# Nanobody mutations at a strand and helix of PurS

The target is PurS, a subunit of phosphoribosylformylglycinamidine synthase: MKFKATVNVKLRGSVSDAAGNAVMNNTHVVAPNLKSNLLRIGKVIDYWFEAEDYETAEKELYKLSDLFLANTVIEDWEYEFHETEETGIGNISNDNAGTSKHSIFDAS

The starting binder is a 115-residue nanobody: EVQLVESGGGLVQTGDSLRLSCAASGSKYHFHKMAWFRQAPGKQRELVARVISPDNTDYADFAKVRFTISRDTAKQTVYLQMSSLRPEDTAVYYCAVRRNFQYYWGQGTQVTVSS

Predicted complex (target, then binder):
């Protein structure tokens, strides 16, 4: 069976986000009219895989997330997944949307 | 969007058993963290039980002996088996999923335990 998972990973609220703080301290360079209160950075992992059934998919996805995709000492993580006919490969090879961003800047 | 639909609540007597179920209706997604909470009149909503991992669960102290949480991953359904019910178990029982690092709640199902 084919599946797609989305694994979201964030630093725990009690953990300082040095990268988030560095970004927040420089937002005024681009957006001077915003007052920053907090900025935190996380990652989203989209993963297309195959497994025998739903139970196998969830067990292995949990193991992968807990042992490899996240540093559970300092990060929280969660996933959601669903069965799909997609392999994800079409998202890389067939979608050219946004490839012309440089033309927008040149036309101004 | 996710809709959580609880069912199986009702009026029962002290010592009875009851099984609650919760379906993640309208979603193709299977969620990592699902849980049961309850809220008695005049009290704060409190954890009853949650799935921590495919093979591990967490229970509140009052629930450890009498309640069992289980999940059917293929059906997107979580269950709460309640046994030896007592009047103090009277509450609205809420199903929850964790999404965007926050809990999202169902509408709840009333459980009333009479003497």
């Amino acid at each position: 069976m084919k599946f797609k998972a989305t694994v979201n990973v964030k630093l725990r609220g009690s953990v300082s986000d040095a990268a988030g703080n560095a970004v927040m301290n420089n937002t005024h360079v681009v957006a001077p009219n915003l007052k920053s209160n907090l900025l935190r950075i996380g990652k989203v992992i989209d993963y297309w895989f195959e497994a025998e059934d739903y139970e196998t998919a969830e067990k292995e996805l949990y193991k992968l997330s807990d042992l490899f995709l996240a540093n559970t000492v300092i990060e929280d993580w969660e996933y959601e997944f669903h069965e799909t006919e997609e392999t994800g490969i079409g998202n890389i090879s067939n979608d050219n949307a946004g490839t012309s961003k440089h033309s927008i800047f040149d036309a101004s | 969007e996710v809709q959580l639909v609880e069912s199986g609540g009702g009026l029962v007597q002290t010592g009875d058993s009851l099984r609650l179920s919760c379906a993640a209706s309208g979603s193709k997604y299977h969620f990592h963290k699902m849980a049961w909470f309850r809220q008695a009149p005049g009290k704060q909503r409190e954890l009853v039980a949650r799935v921590i991992s495919p093979d591990n669960t967490d229970y509140a102290d009052f629930a450890k002996v009498r309640f069992t949480i289980s999940r059917d991953t293929a059906k997107q359904t979580v269950y709460l088996q309640m046994s030896s019910l007592r009047p103090e178990d009277t509450a609205v029982y809420y199903c929850a999923v964790r999404r965007n690092f926050q809990y999202y709640w169902g509408q709840g199902t009333q459980v009333t335990v009479s003497s």

The site on the target has two parts: strands carrying N8, K10 and D76 through H82, and a helical face carrying Y54, E55, E58, K59 and Y62. The binder's CDR1 runs along target residues 77 to 82, CDR2 and framework residues 71 to 74 face the helix, and CDR3 lies on the strands around E78.

Every binding verdict here comes from prediction, and so does every structure; nothing is measured. Numbering is sequential along each chain and follows no antibody scheme. Each design is compared with the parent sequence, meaning the best design so far.

## CDR1 and the strand edge

If F31Y is tested, it should come out level with the parent sequence. Either ring rests against target E80, and the added hydroxyl finds no partner. New contacts elsewhere, including a salt bridge from binder R98 to target D76, bring no net gain.

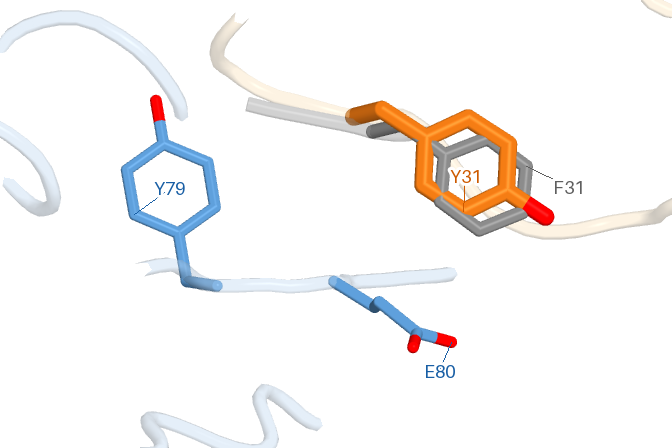
F31Y beside target Y79 and E80, with the old side chain in gray, the new one in orange and target residues in blue. Dashes in these pictures mark polar contacts in a single prediction; the text follows the consensus of the predictions, so the two can differ.

The sequence containing Y29Q is predicted to bind with about the same tightness. Glutamine keeps tyrosine's packing on target E80 and H82 and adds hydrogen bonds to H82 and the F81 backbone. These may only make up for the lost ring.

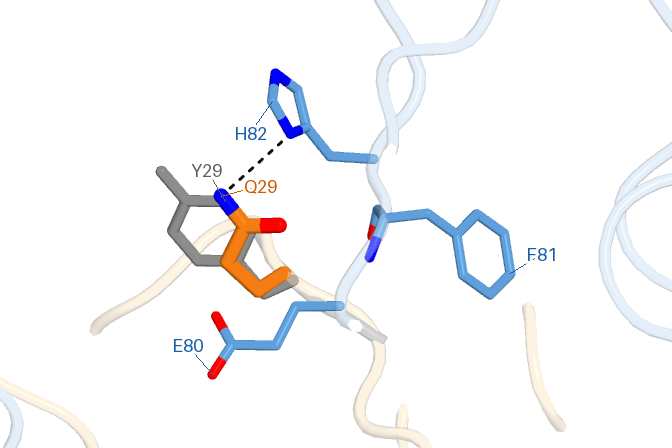
Y29Q with target E80, F81 and H82.

Next comes H30R/P54T, and the modelled binder is about as tight as the parent sequence. Like histidine, R30 lies against target Y54 and F81 and pairs backbones with F81. Binder T54 trades proline's packing on target E58, K59 and Y62 for hydrogen bonds to E58, while binder T73 loses its own bond to that glutamate.

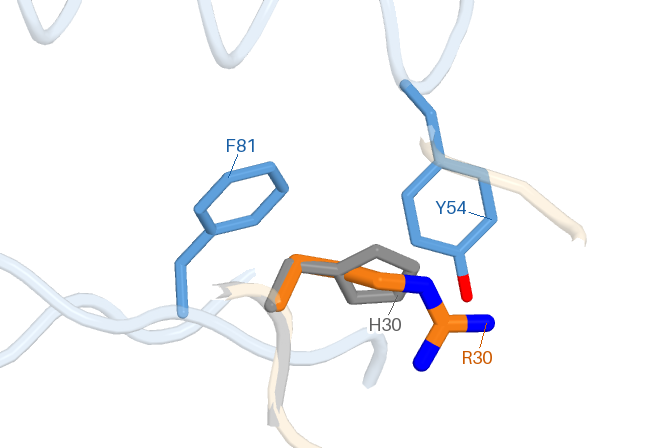
H30R with target Y54 and F81.

The binder with F31H/I52M is expected to match the parent sequence. F31 leans on target E80 and I52 only grazes target Y62, so there may be little to lose. The variant cannot be placed reliably, which leaves its contacts unknown.

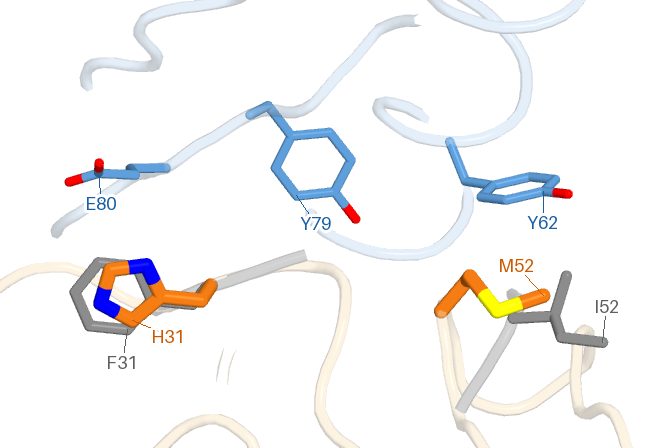
F31H/I52M near target Y62, Y79 and E80.

For H30R alone, the prediction is essentially unaltered binding. The contacts with target Y54 and F81 persist, and a hydrogen bond between backbones does not require a particular side chain.

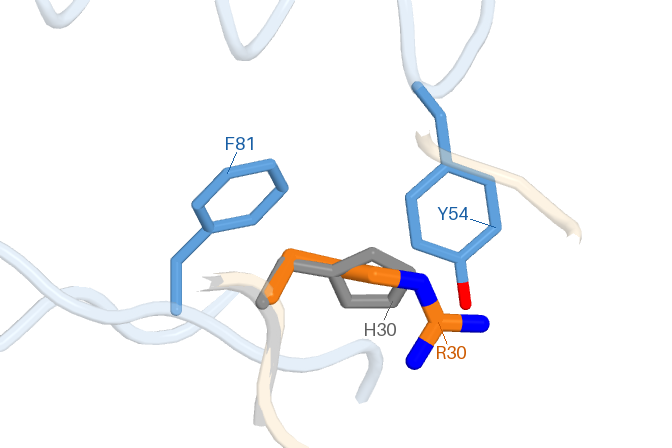
H30R beside target Y54 and F81.

If Y29Q/H32F is tested, it should come out ahead of the parent sequence. Q29 again hydrogen-bonds to target F81 and H82. F32 keeps histidine's packing on target Y62, W77 and Y79, though it gives up the E78 contact and the backbone bond to Y79. Since Y29Q alone is neutral, the gain seems to need F32, whose nonpolar ring plausibly suits these aromatic neighbours. Both mutations enter the parent sequence.

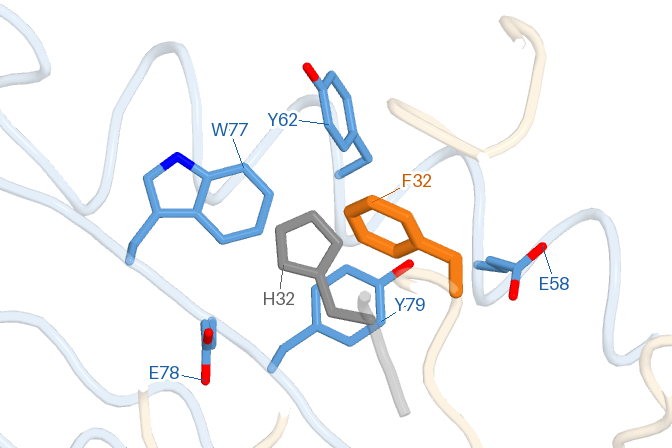
H32F among target E58, Y62, W77, E78 and Y79.

The sequence containing Q29P/F32E is predicted to bind much more loosely, and it has no dependable pose. Proline lacks the amide side chain that Q29 offers to target F81 and H82. Glutamate puts a charge where F32 meets the target's aromatic cluster, close to acidic residues. Either could be responsible.

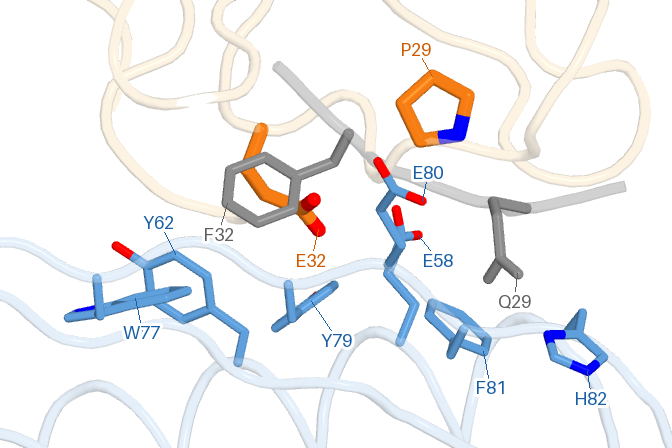
Q29P/F32E with target E58, Y62, W77, Y79, E80, F81 and H82.

## The loops around target E78, E80 and the helix

With F31L/R99Y, the computed binder is looser than the parent sequence. Both original residues touch target E80, and R99 forms a salt bridge that tyrosine cannot make. The variant's placement is uncertain, and this design does not separate the mutations.

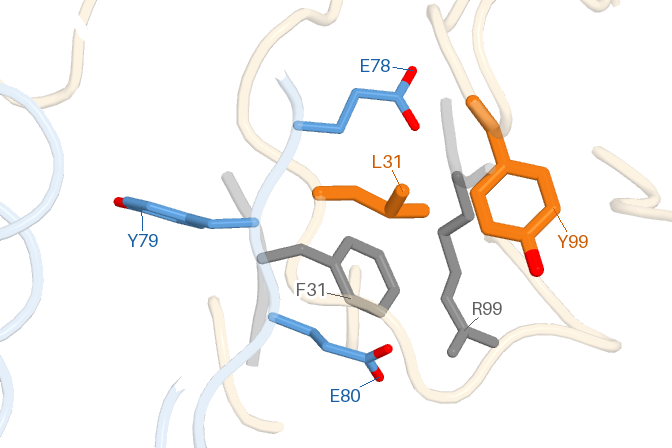
F31L/R99Y near target E78, Y79 and E80.

The binder with F31L/N100D is expected to underperform the parent sequence. N100 makes a backbone hydrogen bond to target E78, so aspartate would bring like charges together. Again no trustworthy pose emerges, and F31L, shared with the previous design, is also a suspect.

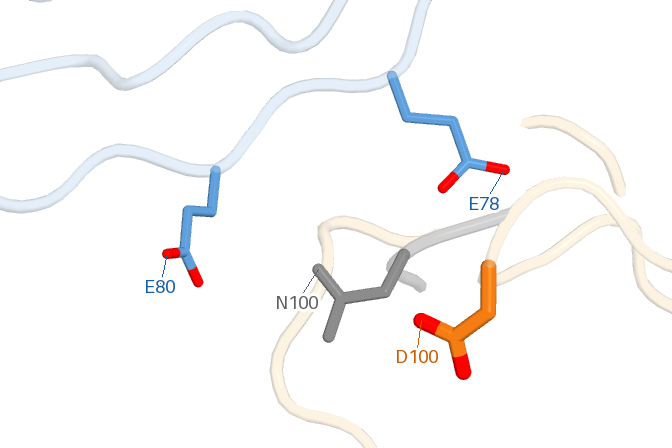
N100D near target E78 and E80.

For P54H, the prediction is impaired binding. The binder's proline nestles against target E58, K59 and Y62. A larger histidine may fit poorly there, though no reliable pose is available to check this.

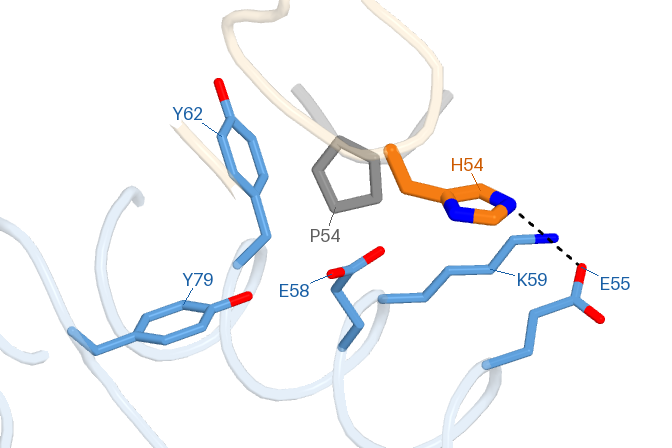
P54H facing target E55, E58, K59, Y62 and Y79.

If F31L is tested alone, it should come out behind the parent sequence, with its pose unresolved. It could therefore account for the losses in both pairs containing it. Tyrosine and histidine (the latter with I52M) are tolerated here in the starting sequence, suggesting that a flat ring helps, either against target E80 or in shaping CDR1.

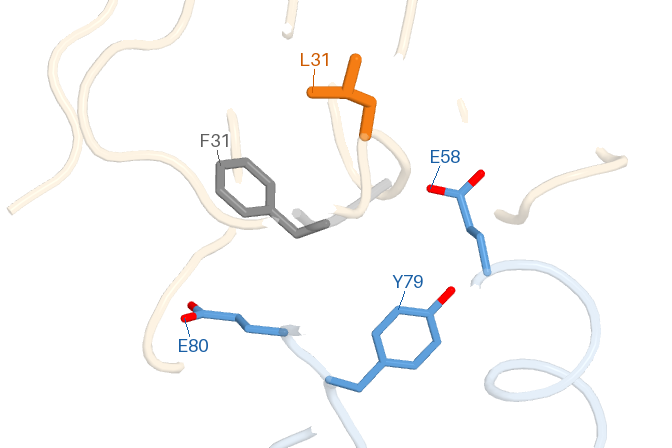
F31L, laid onto the earlier design's pose, with target E58, Y79 and E80.

The sequence containing K28M/F101A is predicted to bind more loosely. K28 touches only target H82, whereas F101 spreads over target N8, K10, D76, W77 and E78. Alanine cannot cover that surface, but with a paired mutation and no settled pose, the cause remains unproven.

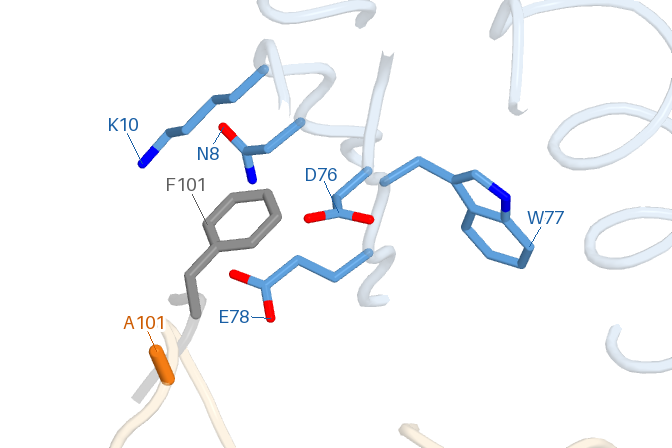
F101A with target N8, K10, D76, W77 and E78.

Next is P54M, and the modelled binder is looser than the parent sequence. Its geometry is uncertain too. Methionine and histidine both fare poorly where threonine, alongside H30R, is tolerated, so the space against target E58, K59 and Y62 may favor a compact residue.

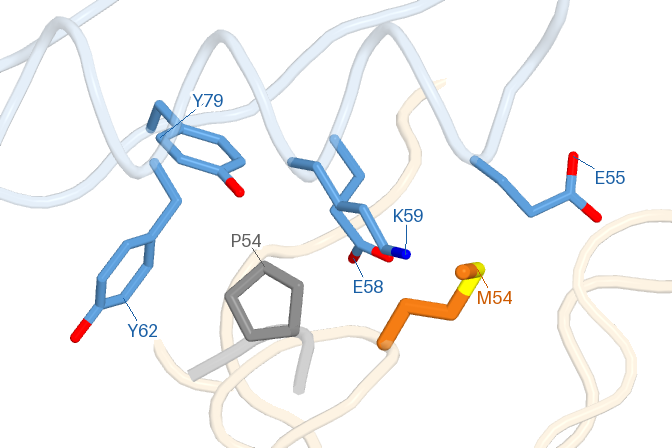
P54M facing target E55, E58, K59, Y62 and Y79.

## CDR2 and its neighbours on the helical face

The binder with H30R/S53H is expected to outbind the parent sequence by a wide margin. R30 preserves the contacts with target Y54 and F81. Serine touches only target Y62, but H53 also reaches E58 and K59, while binder P54 withdraws from E58 and Y62. Binder I52 settles on Y62, and F32 gains a backbone bond to target Y79. The earlier neutrality of H30R points toward H53, but that comparison uses a different parent and S53H is never tested alone. Both mutations are carried forward.

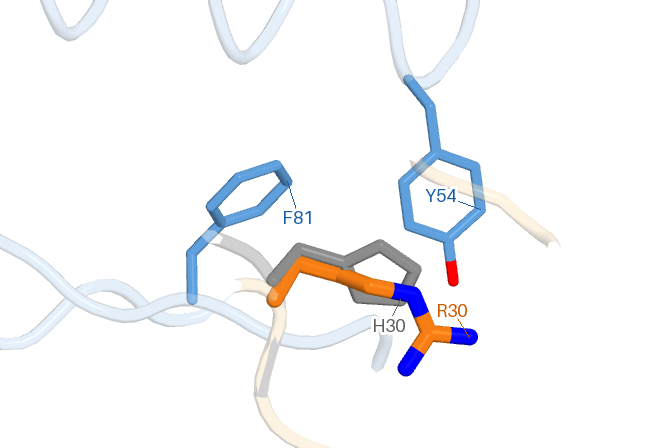
H30R next to target Y54 and F81.

For K33A, the prediction is improved binding. Neither residue makes lasting contact with the target, and binder Q29 even loses its bond to the target F81 backbone. The contacts do not explain the gain. A33 joins the parent sequence.

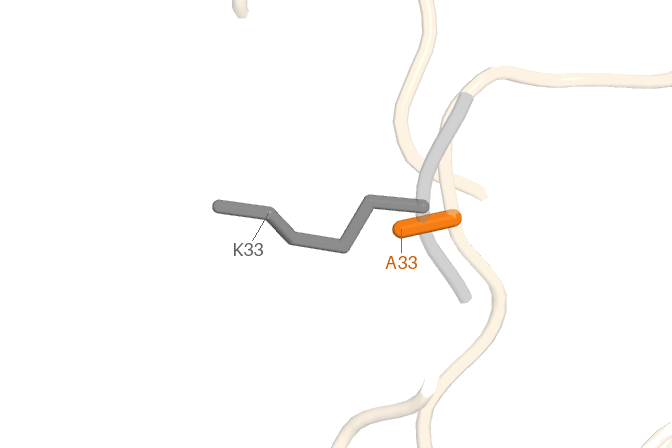
K33A, with no target residue close enough to be drawn.

If H53Y/N56L is tested, it should come out far behind the parent sequence. Binder Y53 keeps target E58 and K59 but loses Y62. L56 still touches Y62 but cannot make asparagine's hydrogen bond, and binder I52 also leaves that ring. A weakened hold on Y62 is a plausible cause, and either mutation could contribute.

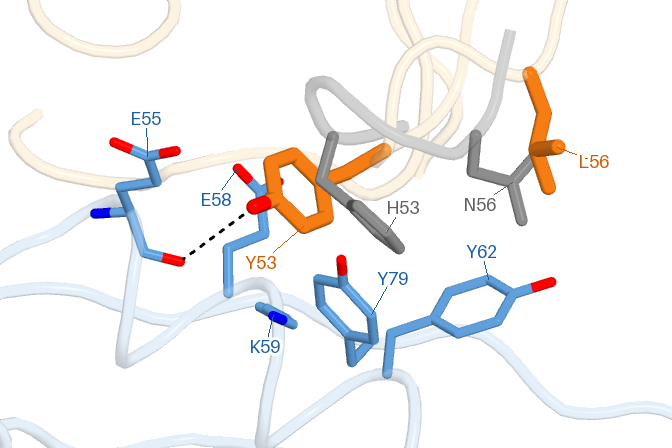
H53Y/N56L with target E55, E58, K59, Y62 and Y79.

The sequence containing D55P is predicted to bind more tightly. The binder gives up its salt bridge to target K59, and proline makes no persistent contact. Elsewhere, R30 shifts from target Y54 to a salt bridge with E58, Q29 regains its bond to the F81 backbone, and F31 leaves E80. Proline may act indirectly, by stiffening CDR2 or removing a negative charge near the helix's glutamates. P55 is kept.

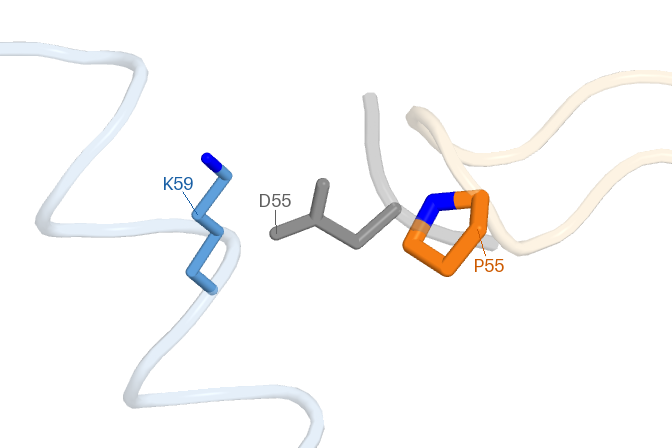
D55P near target K59.

## Polar contacts around the site

Now N100D is evaluated alone, and the computed binder is far looser than the parent sequence. In this parent, N100 rests on target N8; aspartate loses that contact and only brushes E78. Binder R30 also loses its salt bridge to target E58. Repulsion from the acidic strand is a reasonable inference, consistent with the F31L/N100D result.

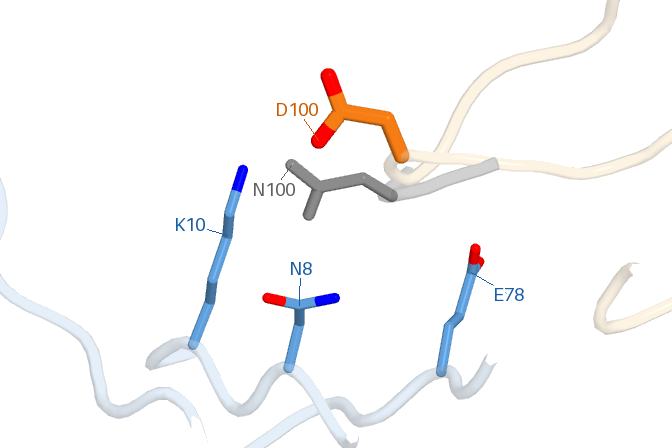
N100D with target N8, K10 and E78.

The binder with Q29Y/N56D is expected to underperform the parent sequence badly. Tyrosine still packs on target E80 and H82 but lacks glutamine's hydrogen bonds, while D56 loses the bond to target Y62 and nearly all contact with it. Position 29 accepts either residue in the starting sequence, and both designs that replace N56 fall sharply. This casts suspicion on position 56 without isolating it.

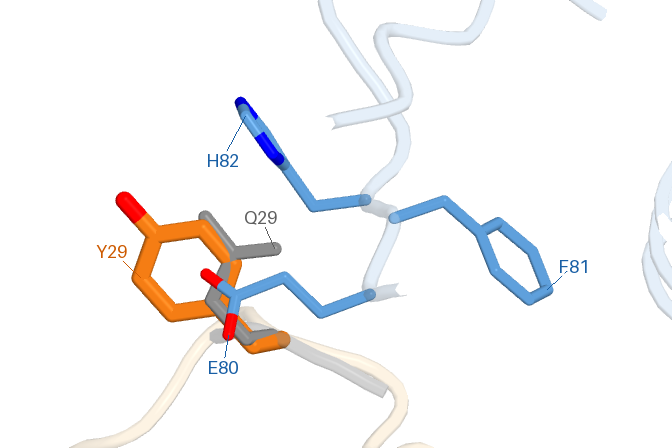
Q29Y with target E80, F81 and H82.

## What PurS wants from a binder

The best design carries Y29Q/H30R/H32F/K33A/S53H/D55P. It has a confidently modelled interface and is predicted to bind far better than the starting nanobody.

Its sequence is: EVQLVESGGGLVQTGDSLRLSCAASGSKQRFFAMAWFRQAPGKQRELVARVIHPPNTDYADFAKVRFTISRDTAKQTVYLQMSSLRPEDTAVYYCAVRRNFQYYWGQGTQVTVSS

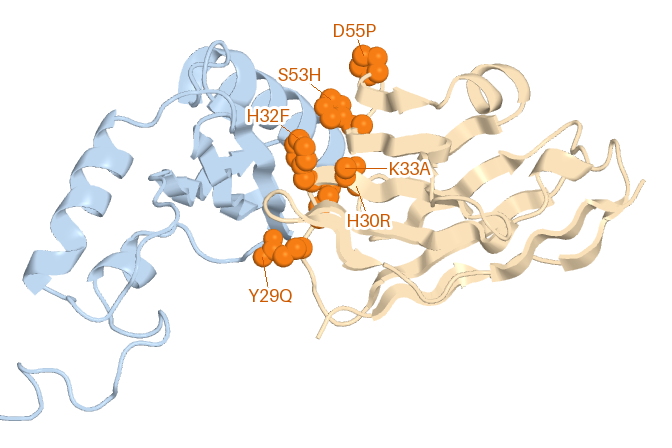
The final complex, with the target in pale blue, the binder in pale orange and side chains that differ from the start as orange spheres.

Along the strand, the predictions favor a CDR1 that pairs its backbone with target Y79 and F81. They favor a nonpolar ring at binder position 32 against target W77 and Y79, and an aromatic residue at 31. Glutamine at 29 supplies hydrogen bonds to target F81 and H82, although it gives no gain alone.

On the helix, the favored arrangement surrounds target Y62 with binder I52, H53 and a hydrogen-bonding N56, while binder R30 meets target E58. Proline is favored over aspartate at binder position 55, and alanine over lysine at 33, though neither steadily touches the target.

In CDR3, the best model pairs binder R98 and R99 with target E78 and E80, keeps a neutral N100 by target N8, and lays the F101 ring across the strands.

The predictions argue against aspartate at binder position 100, leucine at 31, and larger residues such as histidine or methionine at 54. Paired mutations also counsel caution about proline at 29, acids at 32 or 56, tyrosine at 53, and replacing N56 or F101. Overall, this acidic, aromatic site appears to favor well-fitted rings and neutral or positive polar groups.